The target is a DUF1652 domain-containing protein from Pseudomonas.

Target sequence: MFLSALELRNIIEHSFLPKRCQCTLSPDLSMTVKVYDNHQTDQLDLVVTGIDATALNGCREINDLIAELRHDLEDHTPGSHVLASKVRAH

Starting nanobody, numbered sequentially along the chain: QVQLQESGGGLVQPGGSLRLSCSASGSTSGIDIMGWYRQALGKQRELVANINRGGSTNYIDSVKGRFTISRDNAKNMVYLQMNSLKPEDTAVYFCNAQVVKPGKIRIEFFYWGQGTQVTVSS

Predicted starting complex, target first:
């Protein structure tokens, strides 16, 4: 892996904006991602645990993870994503 | 999707009791943990108590011995019996349900009710 732990966390945390995202990496290189609601920012929407950070060793692997998690978020709260983002842009 | 509806909040005097109820509807078969969180004005939302499908409970220290969480899996209901209420218990109480997605990584989806106000004042 050619990314630092900080660089990896920054990429993941910025991938869920405008939702707040907290990414933490433990000493055993397992990663936890917490994603919070746009409007109730102390309201947790999704927690992912057991991510093997050593498997995130390239842009493809990182993008595949992000795409899967964003898809899961849309299935969880599809109306809030559409109402908050797209209505405001028009 | 899971929808949660709370009931049972209100205004009580210190030392009083309230019973909160929450019903879950929708795609409820995947619910593993149900629980109650609270948010006092100007504070962060905090766990109060939760209960898993097998009946194992957790409580924060400030409510142990005063609050009891219970669950009816067949009816998809969770209850919080609140006894010996104190002014510091004043908050909006939110029902919570957690659904675990099976897979190589653990994904937990969090569902929340709209909240019910509990006010303890003399």
């Amino acid at each position: 892996m050619f990314l630092s732990a900080l660089e990896l966390r920054n990429i993941i945390e910025h991938s869920f904006l405008p939702k707040r995202c907290q990414c933490t990496l433990s000493p055993d290189l397992s990663m936890t991602v917490k994603v919070y609601d746009n409007h109730q920012t102390d309201q947790l929407d999704l927690v992912v645990t057991g991510i093997d950070a050593t498997a995130l060793n390239g842009c493809r692997e990182i993008n595949d993870l992000i795409a899967e998690l964003r898809h899961d978020l849309e299935d969880h709260t599809p109306g809030s994503h559409v109402l908050a983002s797209k209505v405001r842009a028009h | 999707q899971v929808q949660l509806q709370e009931s049972g909040g209100g205004l009580v005097q210190p030392g009083g009791s309230l019973r909160l109820s929450c019903s879950a509807s929708g795609s409820t078969s995947g619910i593993d943990i149900m629980g109650w969180y609270r948010q006092a004005l100007g504070k962060q939302r905090e766990l109060v108590a939760n209960i898993n499908r097998g009946g194992s409970t957790n409580y924060i220290d400030s409510v142990k011995g005063r609050f009891t969480i219970s669950r009816d899996n067949a009816k998809n209901m969770v209850y919080l019996q609140m006894n010996s209420l104190k002014p510091e218990d004043t908050a909006v109480y939110f029902c919570n349900a957690q659904v675990v997605k099976p897979g190589k990584i653990r994904i937990e989806f969090f569902y929340w009710g709209q909240g019910t106000q509990v006010t303890v004042s003399s």

All structures and binding effects described here are computed predictions, and none has been measured.

The first candidate carries I105L, F109L and F110P in the nanobody's CDR3 loop. In the parent, I105 packs against target V48 and I51, and F109 against target L46, D72 and H76. F110 lies on target L44, D45 and V47, with a backbone hydrogen bond to D45. The candidate is a poorer predicted binder. L105 keeps the same partners, but L109 loses target D72, and the nanobody's framework residues Q39 and W112 lose hydrogen bonds to target D42 and L44. P110 bonds to target H76 instead of D45. Proline lacks an amide hydrogen for strand pairing, which may contribute to the loss.

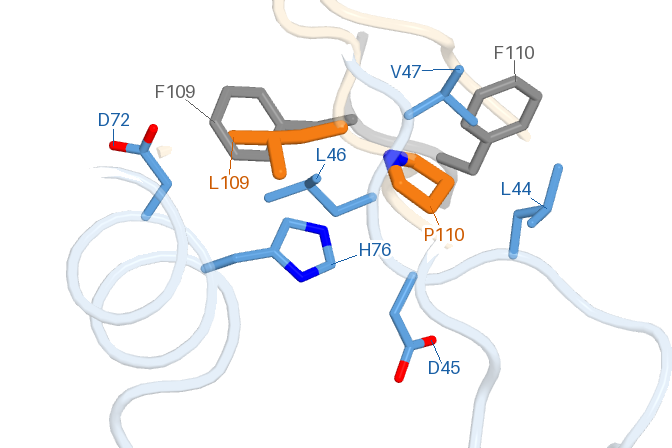
F110P and F109L near target D45, L46 and H76, with old side chains in gray, new ones in orange and target residues in blue. Dashes in these pictures mark polar contacts in a single prediction; the discussion ignores those that don't recur across predictions.

The next candidate combines K101H, I105L, I107D and F109T. The parent's K101 forms a salt bridge with target D72, and I107 sits on target L46 and V48, between the contacts of I105 and F109. The set is predicted to be very harmful. No reliable bound arrangement emerges. Placing aspartate against nonpolar residues while removing an aromatic ring is a plausible cause.

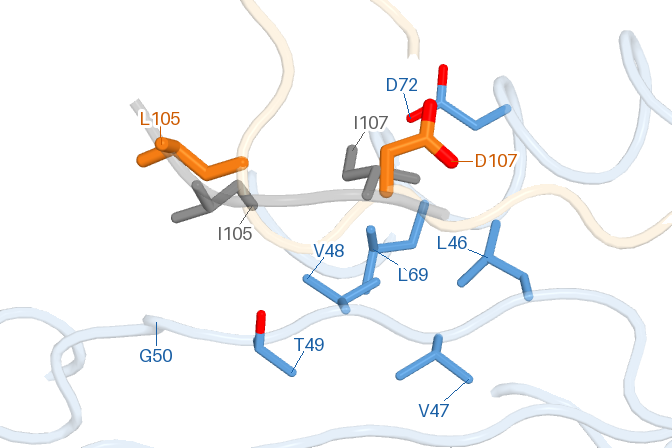
I105L and I107D laid onto the parent's pose, near target L46, V48 and D72.

R106G removes a side chain from a residue that bonds to target T49 through its backbone. The result is a poorer predicted binder. The backbone pairing survives and nanobody R45 gains a hydrogen bond to target Q40, but the nanobody's Q39 and I107 let go of target D42 and L46, respectively. Glycine's flexibility may loosen the loop.

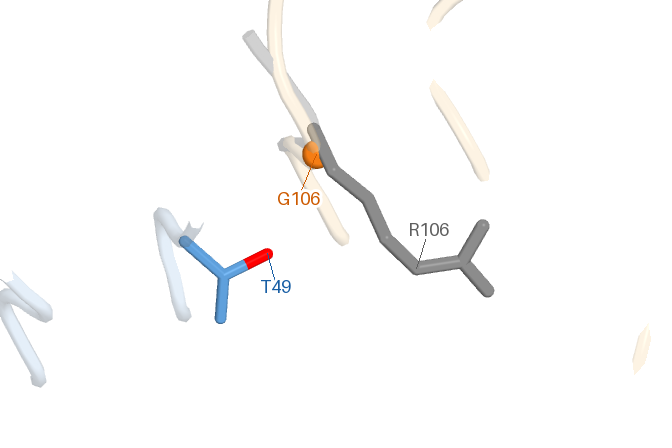
R106G beside target T49.

K101R, I105L and I107P together alter the salt bridge to target D72 and the packing around target V48. This candidate is a much poorer predicted binder, and its position on the target cannot be modelled with confidence. The first two mutations are conservative, so suspicion falls on proline, which could distort the loop between the residues bonded to target T49 and V47.

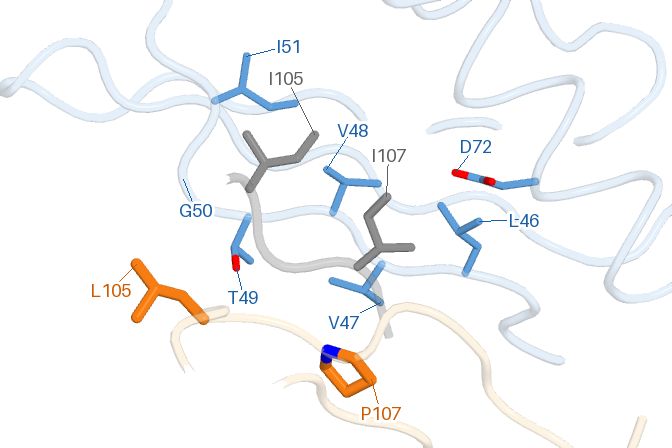
I105L and I107P laid onto the parent's pose, near target V47, V48 and T49.

Another candidate brings E108L, F110R and Y111K. The parent's E108 pairs with the backbone of target V47, F110 covers target L44, D45 and V47, and Y111 rests on target H76. The predicted effect is severely harmful, again with no dependable model of the complex. Exchanging adjacent aromatic rings for flexible, charged side chains probably sacrifices nonpolar packing.

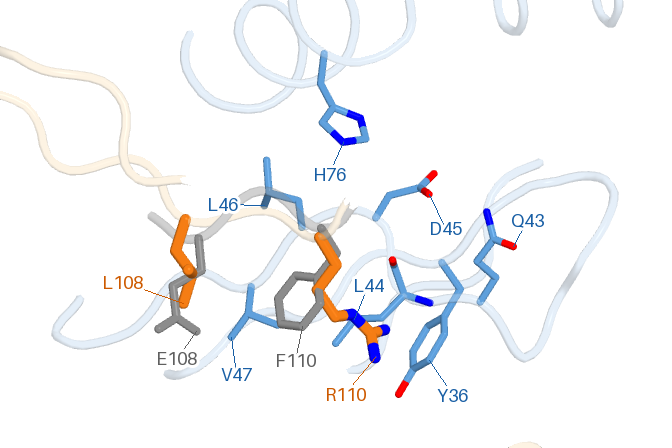
F110R and E108L laid onto the parent's pose, near target L44, D45 and V47.

R106F puts an aromatic ring on the residue paired with target T49. It is predicted to be harmful. The backbone bond remains and the ring finds no packing partner, so the contacts offer little explanation.

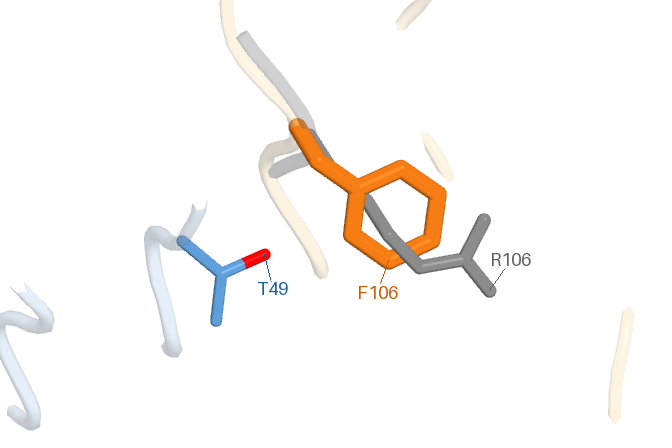
R106F beside target T49.

E108N, F109L and Y111V shorten the residue paired with target V47 and replace the rings that meet target H76. A poorer predicted binder results. All three positions keep their partners, nanobody I107 reaches target L69, and the framework's hydrogen bonds rearrange around target Q40 and D42. The smaller side chains may simply cover the same surface less fully.

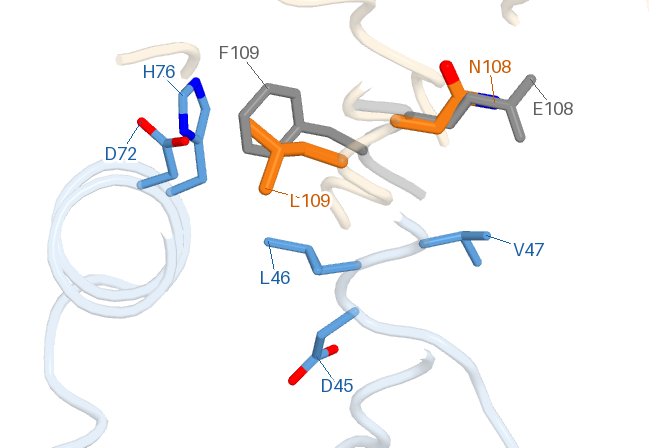
F109L and E108N near target L46, V47 and H76.

I105S replaces the isoleucine on target V48 and I51 with a small polar residue. The mutation is predicted to be harmless, though it brings no gain. Serine only grazes target V48 through I51, and nanobody I107 loses target L46. The packing at position 105 apparently contributes little.

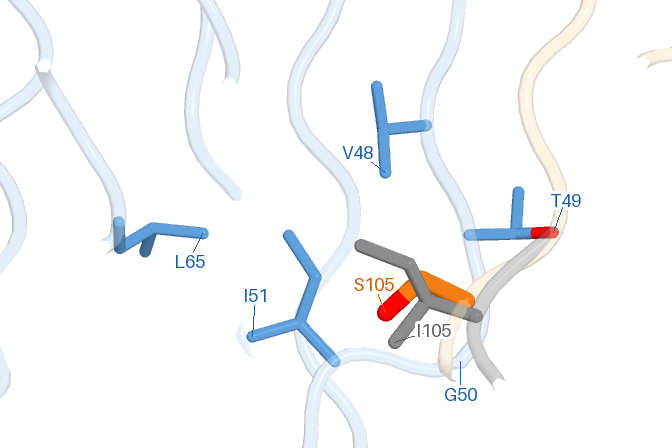
I105S near target V48, G50 and I51.

I107V trims a methylene group from the side chain lying on target L46 and V48. This candidate is a better predicted binder and becomes the parent. Valine keeps both partners, so the contacts do not explain the gain. It may fit the space more comfortably while retaining the branched shape that favors an extended backbone.

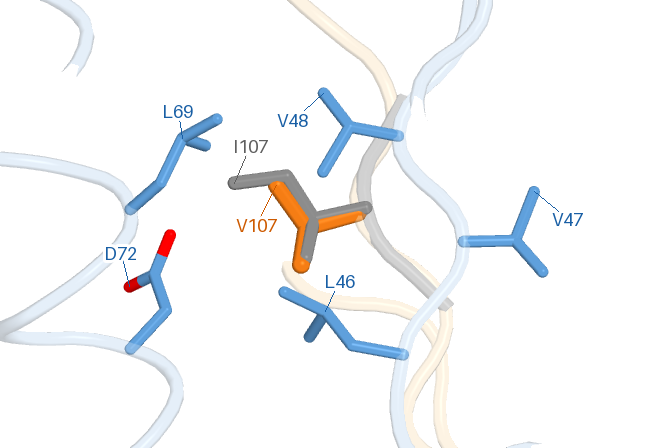
I107V near target L46, V48 and D72.

K101R, I105F and E108Q are then tried at the residues that meet target D72, target V48 and I51, and target V47, respectively. The combination is predicted to be neutral, and the parent stays. R101 keeps the salt bridge and Q108 the backbone bond, while F105 extends its contacts to target G50, L65, E68 and L69. As with serine, the amount of packing at 105 seems to matter little, although the other mutations could mask an effect.

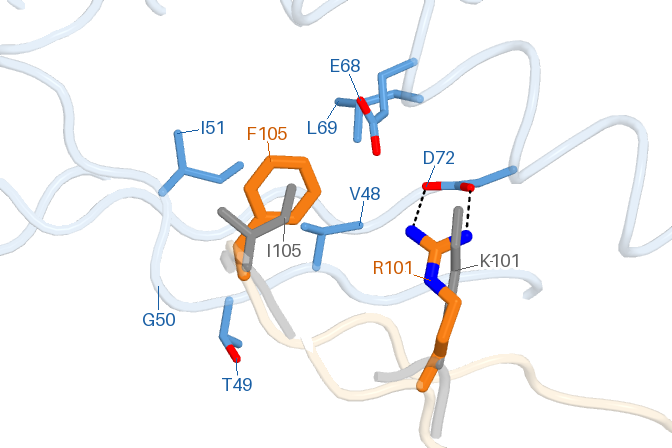
I105F and K101R near target V48, I51, E68 and D72.

R106T places a short, branched side chain on the residue bonded to target T49. The candidate is a poorer predicted binder. That bond is intact, as it was with glycine and phenylalanine. Arginine may offer something indirect, such as a favorable charge near an acidic target.

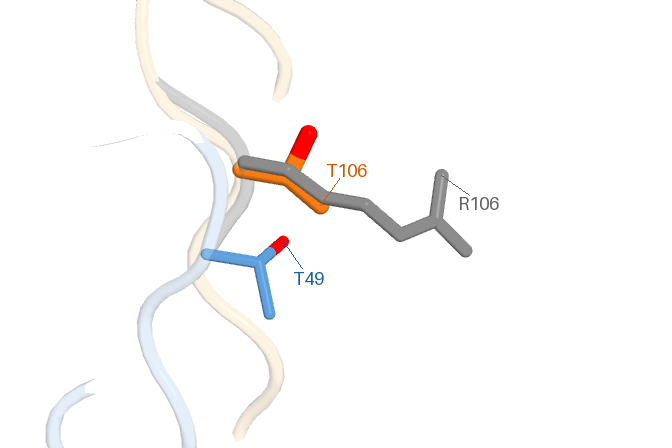
R106T beside target T49.

The following candidate joins P102R, I105T, R106T and E108Q. The parent's P102 has no stable contact with the target, I105 lies on target V48 and I51, and R106 and E108 pair with the backbones of target T49 and V47. Together the mutations are predicted to be helpful, and all are carried forward. Existing contacts at these positions persist, R102 finds no steady partner, and nanobody F109 adds target D75. Since R106T alone was unfavorable, its companions evidently outweigh or alter its effect. Adding arginine at 102 and removing the acid at 108 may more than replace the lost positive charge.

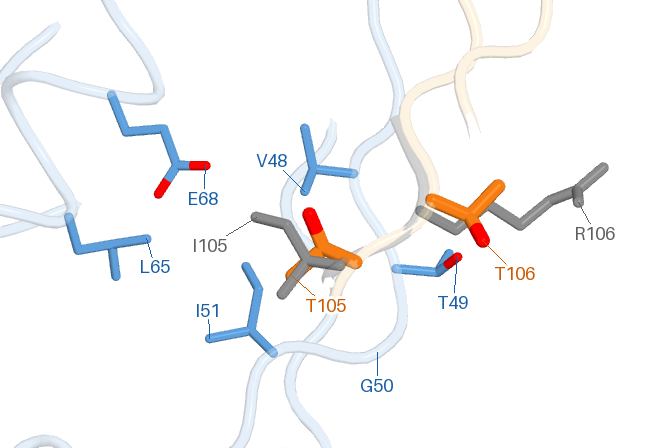
I105T and R106T near target V48, T49 and I51.

N52D, T105G and F109N come next. Nanobody N52, in CDR2, makes no lasting target contact, T105 touches target V48 and I51, and F109 lies among target L46, D72, D75 and H76. This is a far poorer predicted binder. G105 and N109 only brush the surface, D52 remains unengaged, and the nanobody shifts, bringing its K104 against target D64, L65 and E68. Loss of the ring at 109 is a likely contributor.

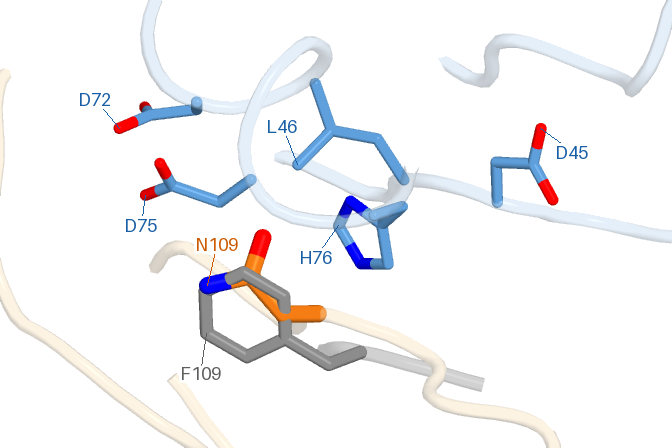
F109N near target L46, D72, D75 and H76.

F109Y adds a hydroxyl to the ring that packs on target L46, D72, D75 and H76. It is predicted to be harmless but no improvement, so phenylalanine stays. Tyrosine keeps all these partners except D72, which also loses its salt bridge to nanobody K101. Preserving the ring appears to matter more than preserving that bridge.

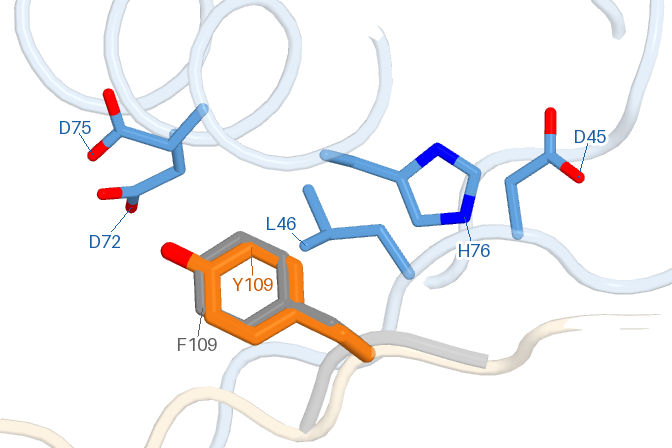
F109Y near target L46, D72, D75 and H76.

T105A, T106A and F109I change the residue on target V48 and I51, the one paired with target T49, and the ring beside target L46 and H76. They are predicted to be strongly harmful. A106 keeps its backbone bond, but A105 loses target V48, I109 loses target L46 and D75, and nanobody V107 loses a contact with target D72. Isoleucine may be unable to span the site as a flat ring does, though the alanines could share the blame.

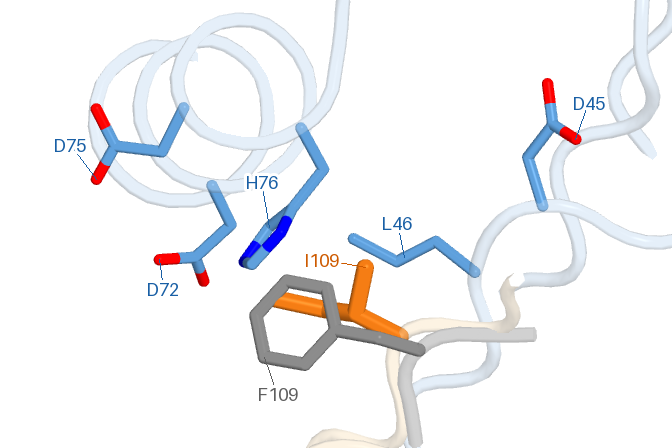
F109I near target L46, D72, D75 and H76.

A further candidate carries T105S, V107Y, Q108L and F109Y. In the parent, V107 touches target L46, V48 and D72, Q108 pairs with target V47, and T105 and F109 pack on either side. The candidate is a much poorer predicted binder. Y107 leaves target L46 and D72 to reach L69 and bond to E68. L108 gains packing on target V47, but S105 makes only glancing contact, Y109 loses target D75 and H76, and the nanobody's K101 salt bridge breaks. Serine at 105 and tyrosine at 109 were each tolerated earlier, which points toward the bulk at 107.

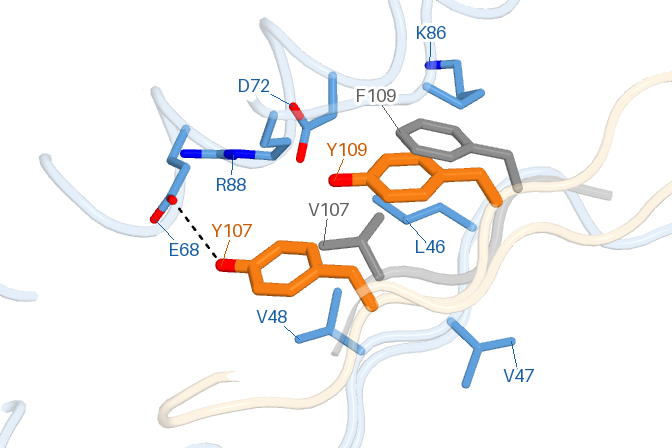
F109Y and V107Y near target L46, V48, E68 and D72.

V107Y is then made alone, replacing the valine on target L46, V48 and D72. It is predicted to be harmful, though less so than the preceding combination. Tyrosine keeps target V48 and bonds to target E68, but loses the other partners. The nanobody's K101, T105 and F109 also lose target D72, I51 and D75, respectively. The large ring probably displaces its neighbors, at a cost the new hydrogen bond does not repay.

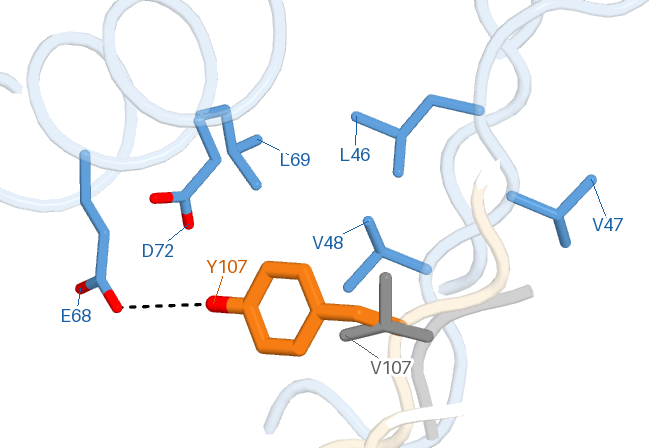
V107Y near target L46, V48, E68 and D72.

K104S, Q108I and F110I are made together. The parent's K104 just skims target G50, and Q108 pairs with target V47. F110 packs on target L44, D45 and V47, with backbone bonds to D45 and H76. The candidate is a better predicted binder, and its mutations are kept. S104 remains peripheral, the backbone bonds hold, and I108 packs on target V47 as I110 withdraws from it. The gain comes despite loss of the nanobody's K101 salt bridge. The isoleucines may favor the extended strand and share its nonpolar surface well, but their contributions are not isolated.

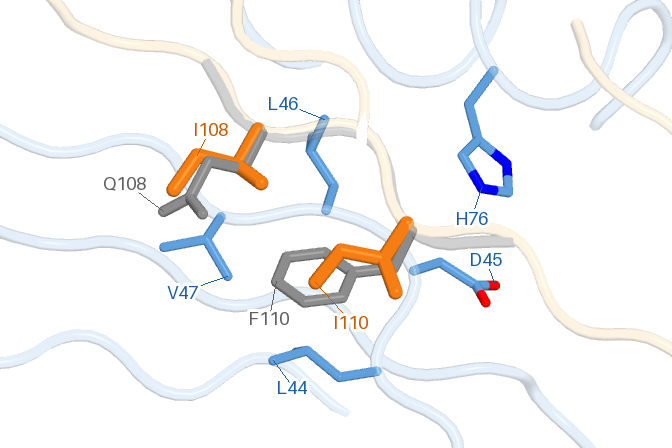
F110I and Q108I near target L44, D45 and V47.

This candidate is the best overall and a far better predicted binder than the start, with a confidently modelled interface. It differs from the starting nanobody by P102R, K104S, I105T, R106T, I107V, E108I and F110I.

Final sequence: QVQLQESGGGLVQPGGSLRLSCSASGSTSGIDIMGWYRQALGKQRELVANINRGGSTNYIDSVKGRFTISRDNAKNMVYLQMNSLKPEDTAVYFCNAQVVKRGSTTVIFIYWGQGTQVTVSS

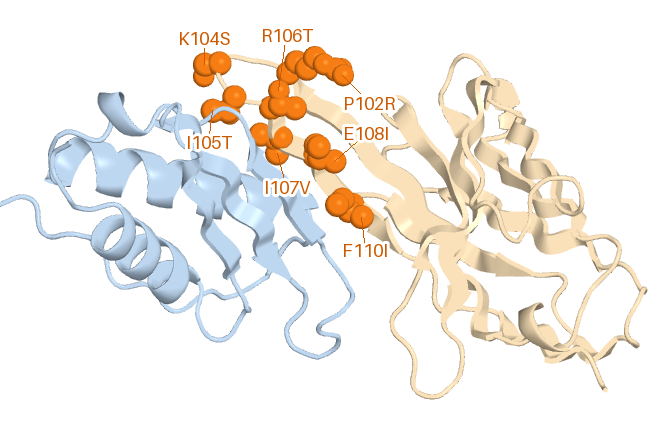
The whole final complex, with the target in pale blue, the nanobody in pale orange and the side chains that differ from the start as orange spheres.

The predictions favor a CDR3 that runs alongside the target's strand, with backbone bonds from nanobody positions 106, 108 and 110 to target T49, V47 and D45. Position 107 is best served by a compact, nonpolar side chain, with valine against target V48 and D72. Position 109 favors an aromatic ring, phenylalanine or tyrosine, among target L46, D75 and H76. Isoleucines at 108 and 110 work in combination over target V47 and L44. In the best design, nanobody Y111 also rests on target H76, while framework Q39 and W112 bond to target D42 and L44.

Position 105 accepts varied side chains, and the salt bridge from nanobody K101 appears dispensable. At 106, arginine does better than each single replacement tried, although threonine serves in combination. The predictions argue against a bulky ring at 107 and, on the less direct evidence of combined mutations, against proline in the paired strand, charged residues at 107 or 110, and loss of the rings at 109 or 111.